Scientist: An aspartate on one helix of our target, an HMA domain-containing protein from Hyphomicrobiales, meets the heavy-chain CDR3 of an antibody Fv.

The target is: MPKRLSDEMLRTVEAVVRDRMGADVTLDINAVAEEVRVVFADRNVPCEDIAASVAQFAAQCGYPVEFAALAPQAD

The starting Fv is: VH: QVQLVQSGAEVKKPGASVKVSCKAFGYTFTDHKIHWVRQAPGQGLEWVGWINPRRGNTNYAQKFQGRVTMTRDTSISTAYMELSRLRSDDTAVYYCARWISKGMPSDIWGQGTMVTVSS VL: DIQMTQSPSSVSASVGDRVTIACRASESVVIYLNWYQQRPGKAPQLLIYAADTLQSGVPSRFSGSGSGTDFTLTINSLQPEDFATYYCQQGLEAPYTFGGGTKLEIK

Predicted starting complex, target first:
Amino acid sequence: MPKRLSDEMLRTVEAVVRDRMGADVTLDINAVAEEVRVVFADRNVPCEDIAASVAQFAAQCGYPVEFAALAPQAD
Amino acid sequence: QVQLVQSGAEVKKPGASVKVSCKAFGYTFTDHKIHWVRQAPGQGLEWVGWINPRRGNTNYAQKFQGRVTMTRDTSISTAYMELSRLRSDDTAVYYCARWISKGMPSDIWGQGTMVTVSS
Amino acid sequence: DIQMTQSPSSVSASVGDRVTIACRASESVVIYLNWYQQRPGKAPQLLIYAADTLQSGVPSRFSGSGSGTDFTLTINSLQPEDFATYYCQQGLEAPYTFGGGTKLEIK
């Protein structure tokens, strides 16, 4: 079951996105999600749920995005 | 060797402007933000703002908005901070620092530039 | 703006002592808390980032802990070169505010 992100996690998503957009041409959704997941590892929130929030925030800000780390090619 | 080298000390009168330079060595200047931090004599550290050398965009602390301008010249790997309408309480050492990322922030600092504002 | 409060503002200690310095944020900064050492007349130097990660070249007698709003810097077995001023800084969001500093003096 996906878990709703806490306000603290959502705020962290925003902070990491803003920090990376200074350095990156496009935002790697899965890399940001993994960074946030590691920071909040004790919450056991699946990276996919974090990635959804990252994508939503990036879209609200108009940031160019890509996916790399969460796109498994084989099961 | 990675380092940031700043311009020399300045003495200014109230109402004047000052422009401090910060030249980067030993890394790709456009890869990392430059943060500016000041320290009045005997006081703590105060964040002024940052510049992204690749894009040229900036972020300033509210108290400096309207008086500070941060720029860069990528051809000489140099960042600049200009502070206008100087007051005596702007007397401080001004540092530039390289900001790698949220996970490894200001790892390299310039030597500091003393700016003295007196009549 | 996130306000950072350090305590104590100064501490006197002897070589070999264990010292702890506290830093409190007015709202959660998660783990984005940095510690700097500043010797007189010198630029600050990064000691610890992400609350508990030692910067390369920093002696293991330094350690950091905490998350959220409450953080500590611990120096085990003080050495003469450790007498300096220490600053915390939140790195979560701009403005990246500093604590007021803690001056560590020799007793």
């Amino acid at each position: 079951m996906p878990k709703r992100l806490s306000d603290e996690m959502l705020r962290t998503v925003e902070a990491v996105v803003r920090d990376r957009m200074g350095a990156d041409v496009t935002l790697d959704i899965n890399a940001v999600a993994e960074e946030v997941r590691v920071v909040f590892a004790d919450r056991n929130v699946p990276c996919e749920d974090i990635a959804a929030s990252v994508a939503q925030f990036a879209a609200q800000c108009g940031y160019p995005v890509e996916f790399a780390a969460l796109a498994p090619q084989a099961d | 060797q990675v380092q940031l080298v700043q311009s020399g000390a300045e003495v200014k009168k109230p109402g004047a402007s000052v422009k401090v330079s910060c030249k980067a060595f030993g890394y790709t200047f456009t890869d990392h933000k430059i943060h500016w931090v000041r320290q009045a004599p005997g006081q703590g550290l105060e964040w002024v703002g940052w510049i992204n050398p690749r894009r040229g965009n900036t972020n300033y602390a509210q108290k400096f908005q309207g008086r500070v301008t941060m720029t860069r010249d990528t051809s000489i790997s140099t960042a600049y901070m200009e502070l206008s309408r100087l007051r005596s309480d702007d007397t401080a050492v001004y540092y530039c620092a390289r900001w790698i990322s949220k996970g490894m922030p200001s790892d390299i600092w310039g030597q500091g530039t003393m700016v003295t504002v007196s009549s | 703006d996130i306000q950072m409060t350090q305590s104590p503002s100064s501490v006197s200690a002897s070589v070999g002592d264990r010292v702890t310095i506290a830093c409190r944020a007015s709202e959660s900064v998660v783990i984005y808390l940095n510690w700097y050492q500043q010797r007189p007349g010198k630029a600050p130097q990064l000691l610890i980032y992400a609350a508990d990660t030692l910067q390369s070249g920093v002696p293991s007698r330094f350690s950091g802990s905490g998350s959220g709003t409450d953080f500590t810097l611990t120096i085990n077995s003080l050495q003469p070169e450790d007498f300096a001023t220490y600053y915390c800084q939140q790195g979560l969001e701009a403005p990246y505010t500093f604590g007021g500093g803690t001056k560590l003096e020799i007793k």

Colleague: That is target D19, numbering each chain sequentially. All structures and outcomes here are computed predictions, with no experimental confirmation.

Scientist: Light-chain V30 rests against target E8 and F40, and light-chain Y32 against target T12. How would you rate V30K/Y32F?

Colleague: Most likely very harmful to predicted binding. The variant cannot be placed reliably on the target, so contacts cannot tell us which edit is responsible.

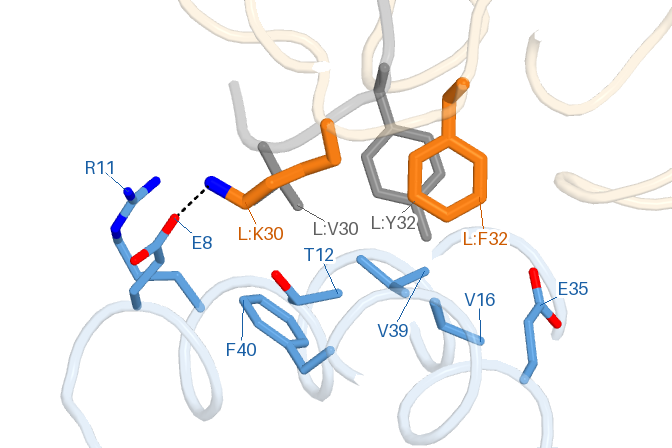
Light-chain V30K/Y32F is shown near target E8, T12 and F40, with old side chains gray, new ones orange and target residues blue. Dashes in these pictures mark polar contacts in a single prediction; the text follows the consensus of the predictions, so the two can differ.

Scientist: Heavy-chain S106 makes no consistent contact, and light-chain L92 touches target A15. True or false: S106L/L92F would favor binding.

Colleague: True, as modelled, and this becomes the running best. Light-chain F92 spans target R11, T12 and A15, and heavy-chain K33 gains a hydrogen bond to the target D19 backbone. Heavy-chain L106 still lacks a steady contact. The broader ring may help, though neither edit is isolated.

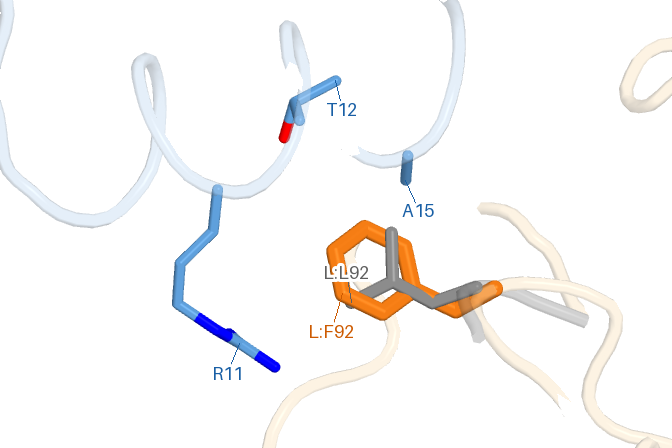
Light-chain L92F is shown with target R11, T12 and A15.

Scientist: Heavy-chain R54 hydrogen-bonds to the target A23 backbone and touches V25. What happens if we pair R54V with light-chain F92M?

Colleague: Predicted binding is roughly unchanged, so neither is kept. Valine meets target D24, while methionine covers the same residues as phenylalanine, suggesting that patch accepts a flexible hydrophobic group too.

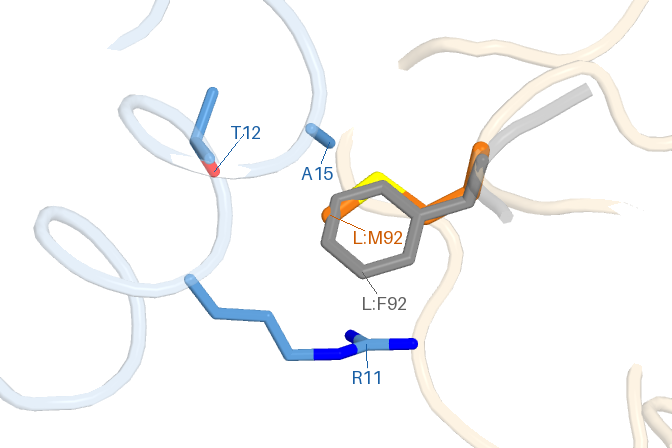
Light-chain F92M is shown with target R11, T12 and A15.

Scientist: Heavy-chain D31 only grazes target A23. Is D31S likely to strengthen binding?

Colleague: No, it is predicted to be neutral and is dropped. Serine is equally peripheral, so the charge probably matters little.

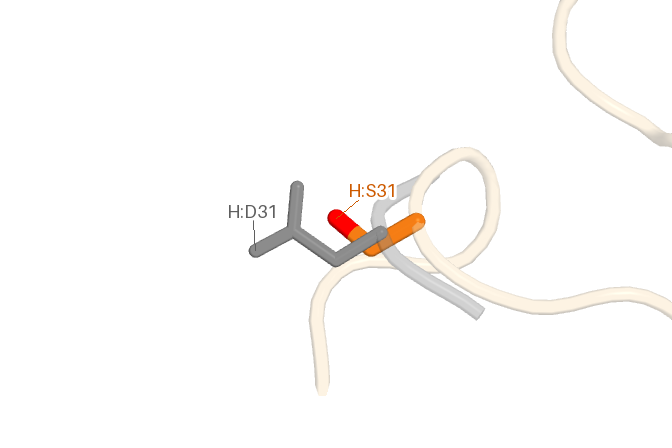
Heavy-chain D31S is shown with no target residue close enough to draw.

Scientist: Heavy-chain K33 forms a salt bridge with target D19, bonds to its backbone and touches G22. With K33Y, is binding tightened or loosened?

Colleague: Loosened, by the look of the prediction. Tyrosine bonds to the target G22 backbone and lies against G22 and A23, but that apparently cannot replace the charge pairing.

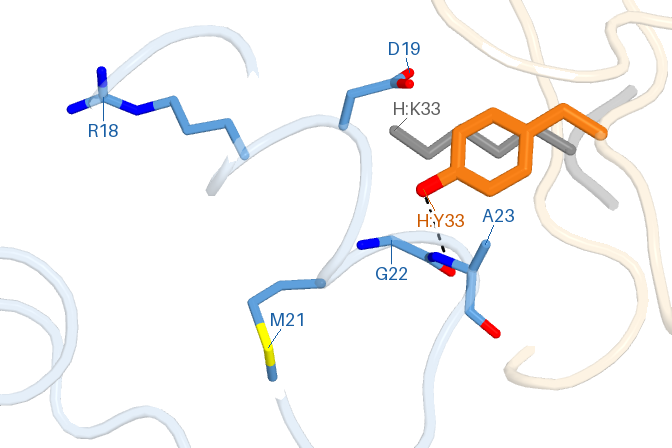
Heavy-chain K33Y is shown with target D19, G22 and A23.

Scientist: Light-chain S28 hydrogen-bonds to target E8. Is the effect of S28E on affinity positive, negative or null?

Colleague: Negative, as computed. Glutamate loses that bond and merely brushes target R11. Replacing a hydrogen-bond donor with an acid probably brings repulsion from target E8.

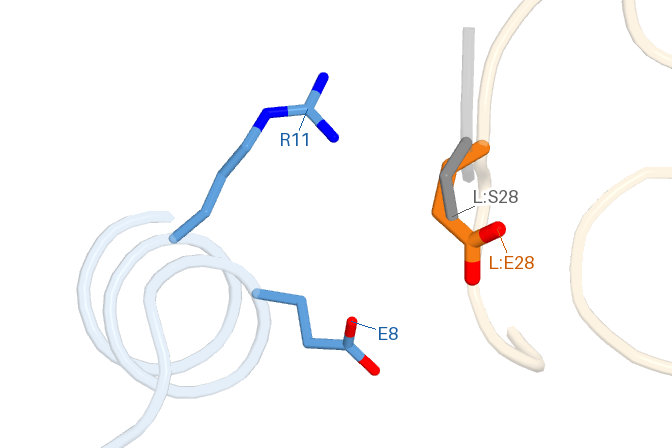
Light-chain S28E is shown with target E8 and R11.

Scientist: Light-chain Y32 sits against target T12. Rate Y32S on its own.

Colleague: Very harmful, the prediction suggests. No dependable binding arrangement emerges, so I can only infer that serine is too small to supply the ring's packing.

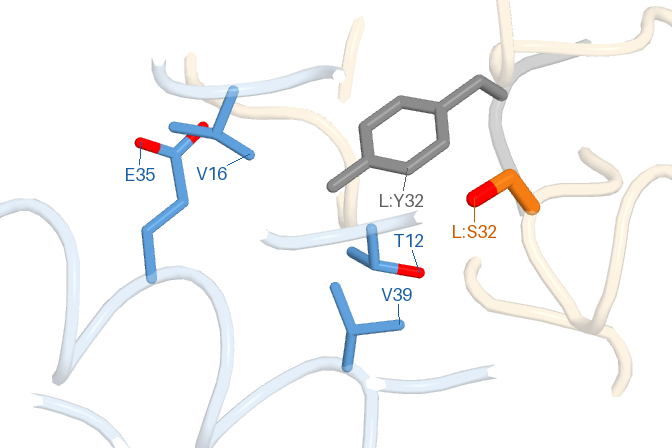
Light-chain Y32S is shown with target T12, V16, E35 and V39.

Scientist: Heavy-chain K33 pairs with target D19, and light-chain I31 contacts target V39. True or false: K33N/I31Y would favor binding over the running best.

Colleague: False; it is expected to disfavor binding strongly, and the complex is too uncertain to read. Lost charge, crowding by tyrosine or both could be responsible.

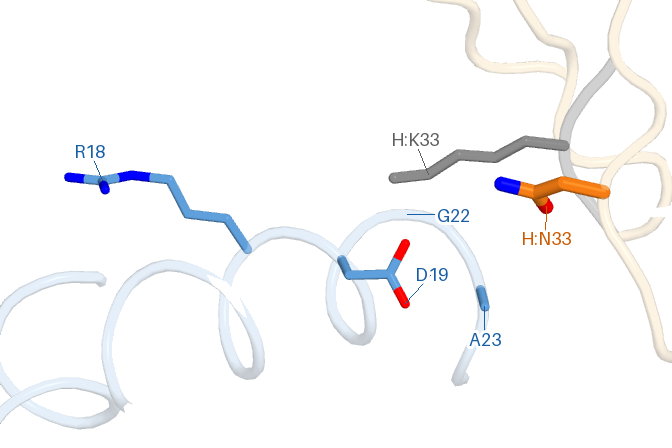
Heavy-chain K33N is shown with target D19, G22 and A23.

Scientist: Heavy-chain N52 lies against target G22 and hydrogen-bonds to its backbone. What happens if we go with N52G?

Colleague: Predicted binding improves greatly, giving a new running best. Glycine hardly contacts target G22, and heavy-chain R54 loses its bond to target A23. However, heavy-chain W50 now reaches target G22, and heavy-chain K33 reaches target A23. Removing the side chain probably lets these neighbors settle closer.

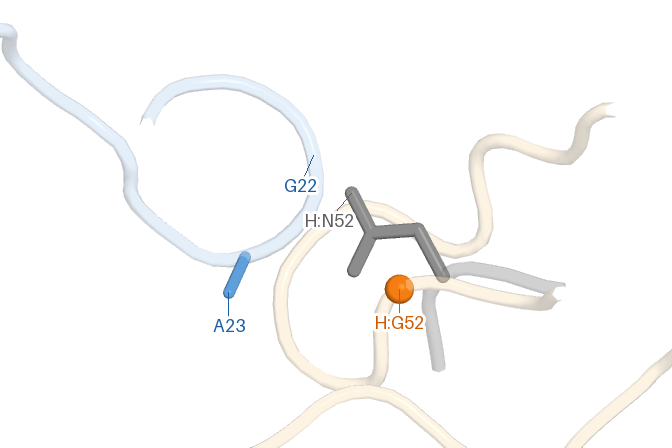
Heavy-chain N52G is shown with target G22 and A23.

Scientist: Heavy-chain N57 bonds to the target G22 backbone, and light-chain F92 covers target R11, T12 and A15. Is N57F/F92L likely to strengthen binding?

Colleague: No, it is predicted to weaken it. Heavy-chain F57 trades the bond for contact with target Y63, and light-chain L92 leaves target T12. Heavy-chain R55 and light-chain S28 also lose bonds to target M21 and R11, respectively. Those polar losses may matter, but either edit could be responsible.

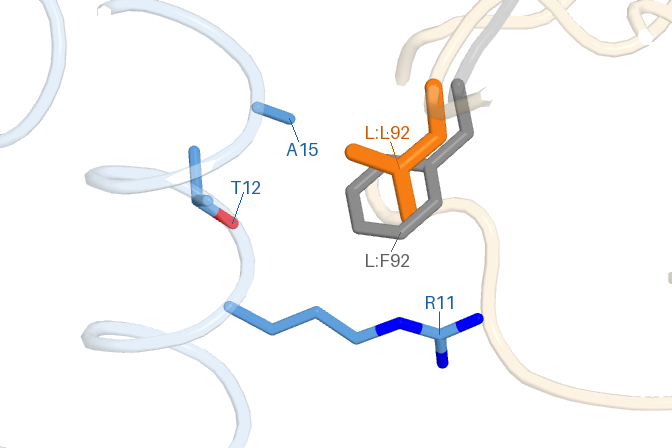
Light-chain F92L is shown with target R11, T12 and A15.

Scientist: Heavy-chain G52 just skims target G22. Does G52I tighten or loosen binding?

Colleague: It loosens it, as modelled. Isoleucine touches target G22, but heavy-chain K33 and W50 lose their packing there, consistent with a side chain getting in their way.

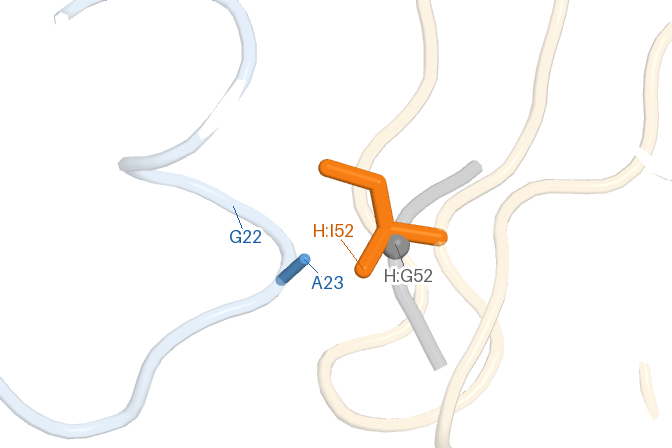
Heavy-chain G52I is shown with target G22 and A23.

Scientist: With heavy-chain G52 in place, K33 on that chain holds target D19 and touches G22 and A23. Is the effect of K33Y now positive, negative or null?

Colleague: Negative for predicted affinity again. Tyrosine contacts all three and bonds to their backbones, yet the missing salt bridge seems to outweigh those gains.

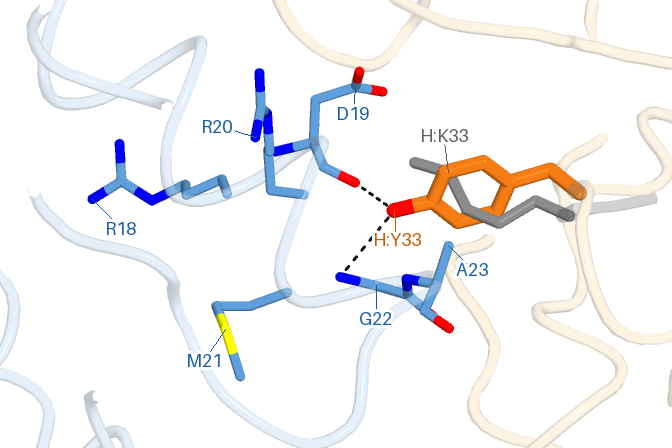
Heavy-chain K33Y is shown with target D19, G22 and A23.

Scientist: Light-chain F92 lies across target R11, T12 and A15. How does F92W rate?

Colleague: Harmful to computed binding, most likely. Tryptophan keeps those contacts, and heavy-chain R54 and R55 gain contacts with target D24. But light-chain E27 loses its salt bridge to target R11, light-chain S28 its bond to that arginine, and light-chain V30 its contact with target E8. The larger ring may displace that loop.

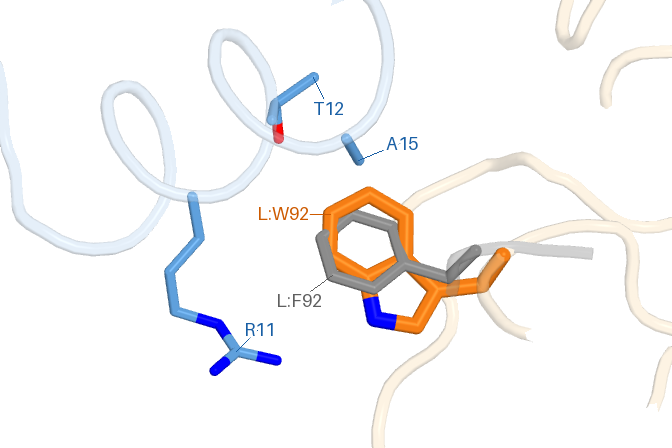
Light-chain F92W is shown with target R11, T12 and A15.

Scientist: Heavy-chain K102 lies along target A15, V16 and D19, bonding to D19 through its own backbone, while heavy-chain G52 scarcely meets target G22. True or false: G52N/K102P would favor binding.

Colleague: False; predicted binding is far weaker. Asparagine regains its bond to target G22, but the packing gained with glycine disappears. Proline touches only target D19 and has no backbone NH to donate. Undoing glycine might explain much of this, leaving proline's share uncertain.

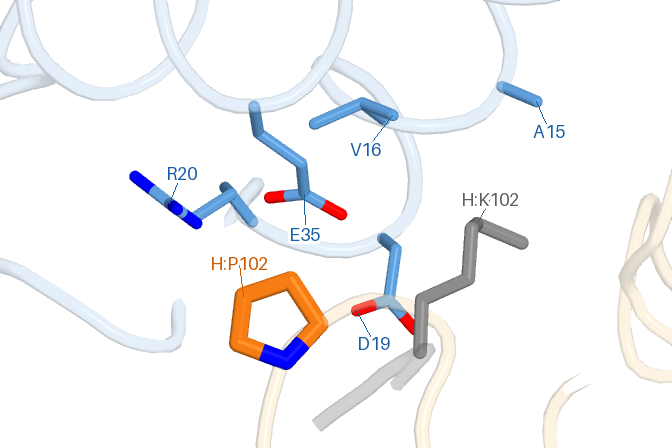
Heavy-chain K102P is shown with target A15, V16 and D19.

Scientist: Heavy-chain R54 touches target V25, and light-chain F92 still spans target R11, T12 and A15. What happens with R54K/F92L?

Colleague: Nothing really; expected binding is about the same, and the running best stays. Lysine keeps target V25 and adds a salt bridge to D24, while leucine loses target T12. Heavy-chain K102 gives up its hydrogen bond and some packing as heavy-chain W99, S101 and M104 gain contacts with target D19. Gains and losses may cancel.

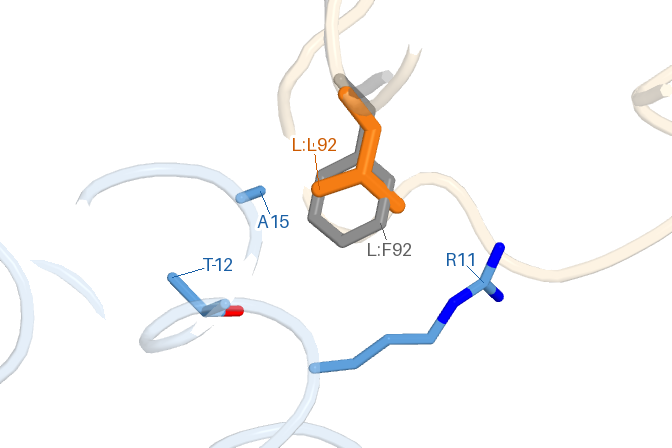
Light-chain F92L is shown with target R11, T12 and A15.

Scientist: Which design is best overall?

Colleague: The one carrying heavy-chain N52G/S106L and light-chain L92F. It is predicted to bind far better than the start, with moderate confidence in its interface.

Its sequence is: VH: QVQLVQSGAEVKKPGASVKVSCKAFGYTFTDHKIHWVRQAPGQGLEWVGWIGPRRGNTNYAQKFQGRVTMTRDTSISTAYMELSRLRSDDTAVYYCARWISKGMPLDIWGQGTMVTVSS VL: DIQMTQSPSSVSASVGDRVTIACRASESVVIYLNWYQQRPGKAPQLLIYAADTLQSGVPSRFSGSGSGTDFTLTINSLQPEDFATYYCQQGFEAPYTFGGGTKLEIK

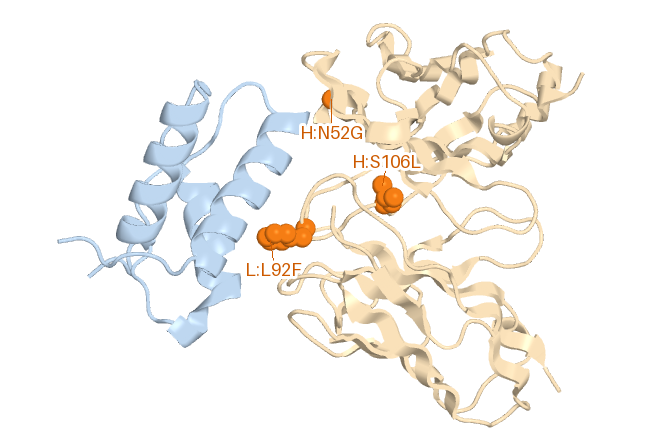
The final complex is shown with the target pale blue, the binder pale orange and side chains differing from the start as orange spheres.

Scientist: So what does this target want from a binder?

Colleague: Around target D19, the predictions favor a positive lysine at heavy-chain 33, alongside heavy-chain W99 and K102. Near target G22, they favor glycine at heavy-chain 52, apparently making room for heavy-chain W50, while heavy-chain R55 and N57 bond to the target backbone.

On the light chain, they favor a small donor at 28, retaining V30, I31 and aromatic Y32, and a hydrophobic residue at 92. Phenylalanine suits that position, though methionine and leucine hold level in some paired edits.

They disfavor tyrosine at heavy-chain 33, bulk at heavy-chain 52, an acid at light-chain 28, serine at light-chain 32 and tryptophan at light-chain 92.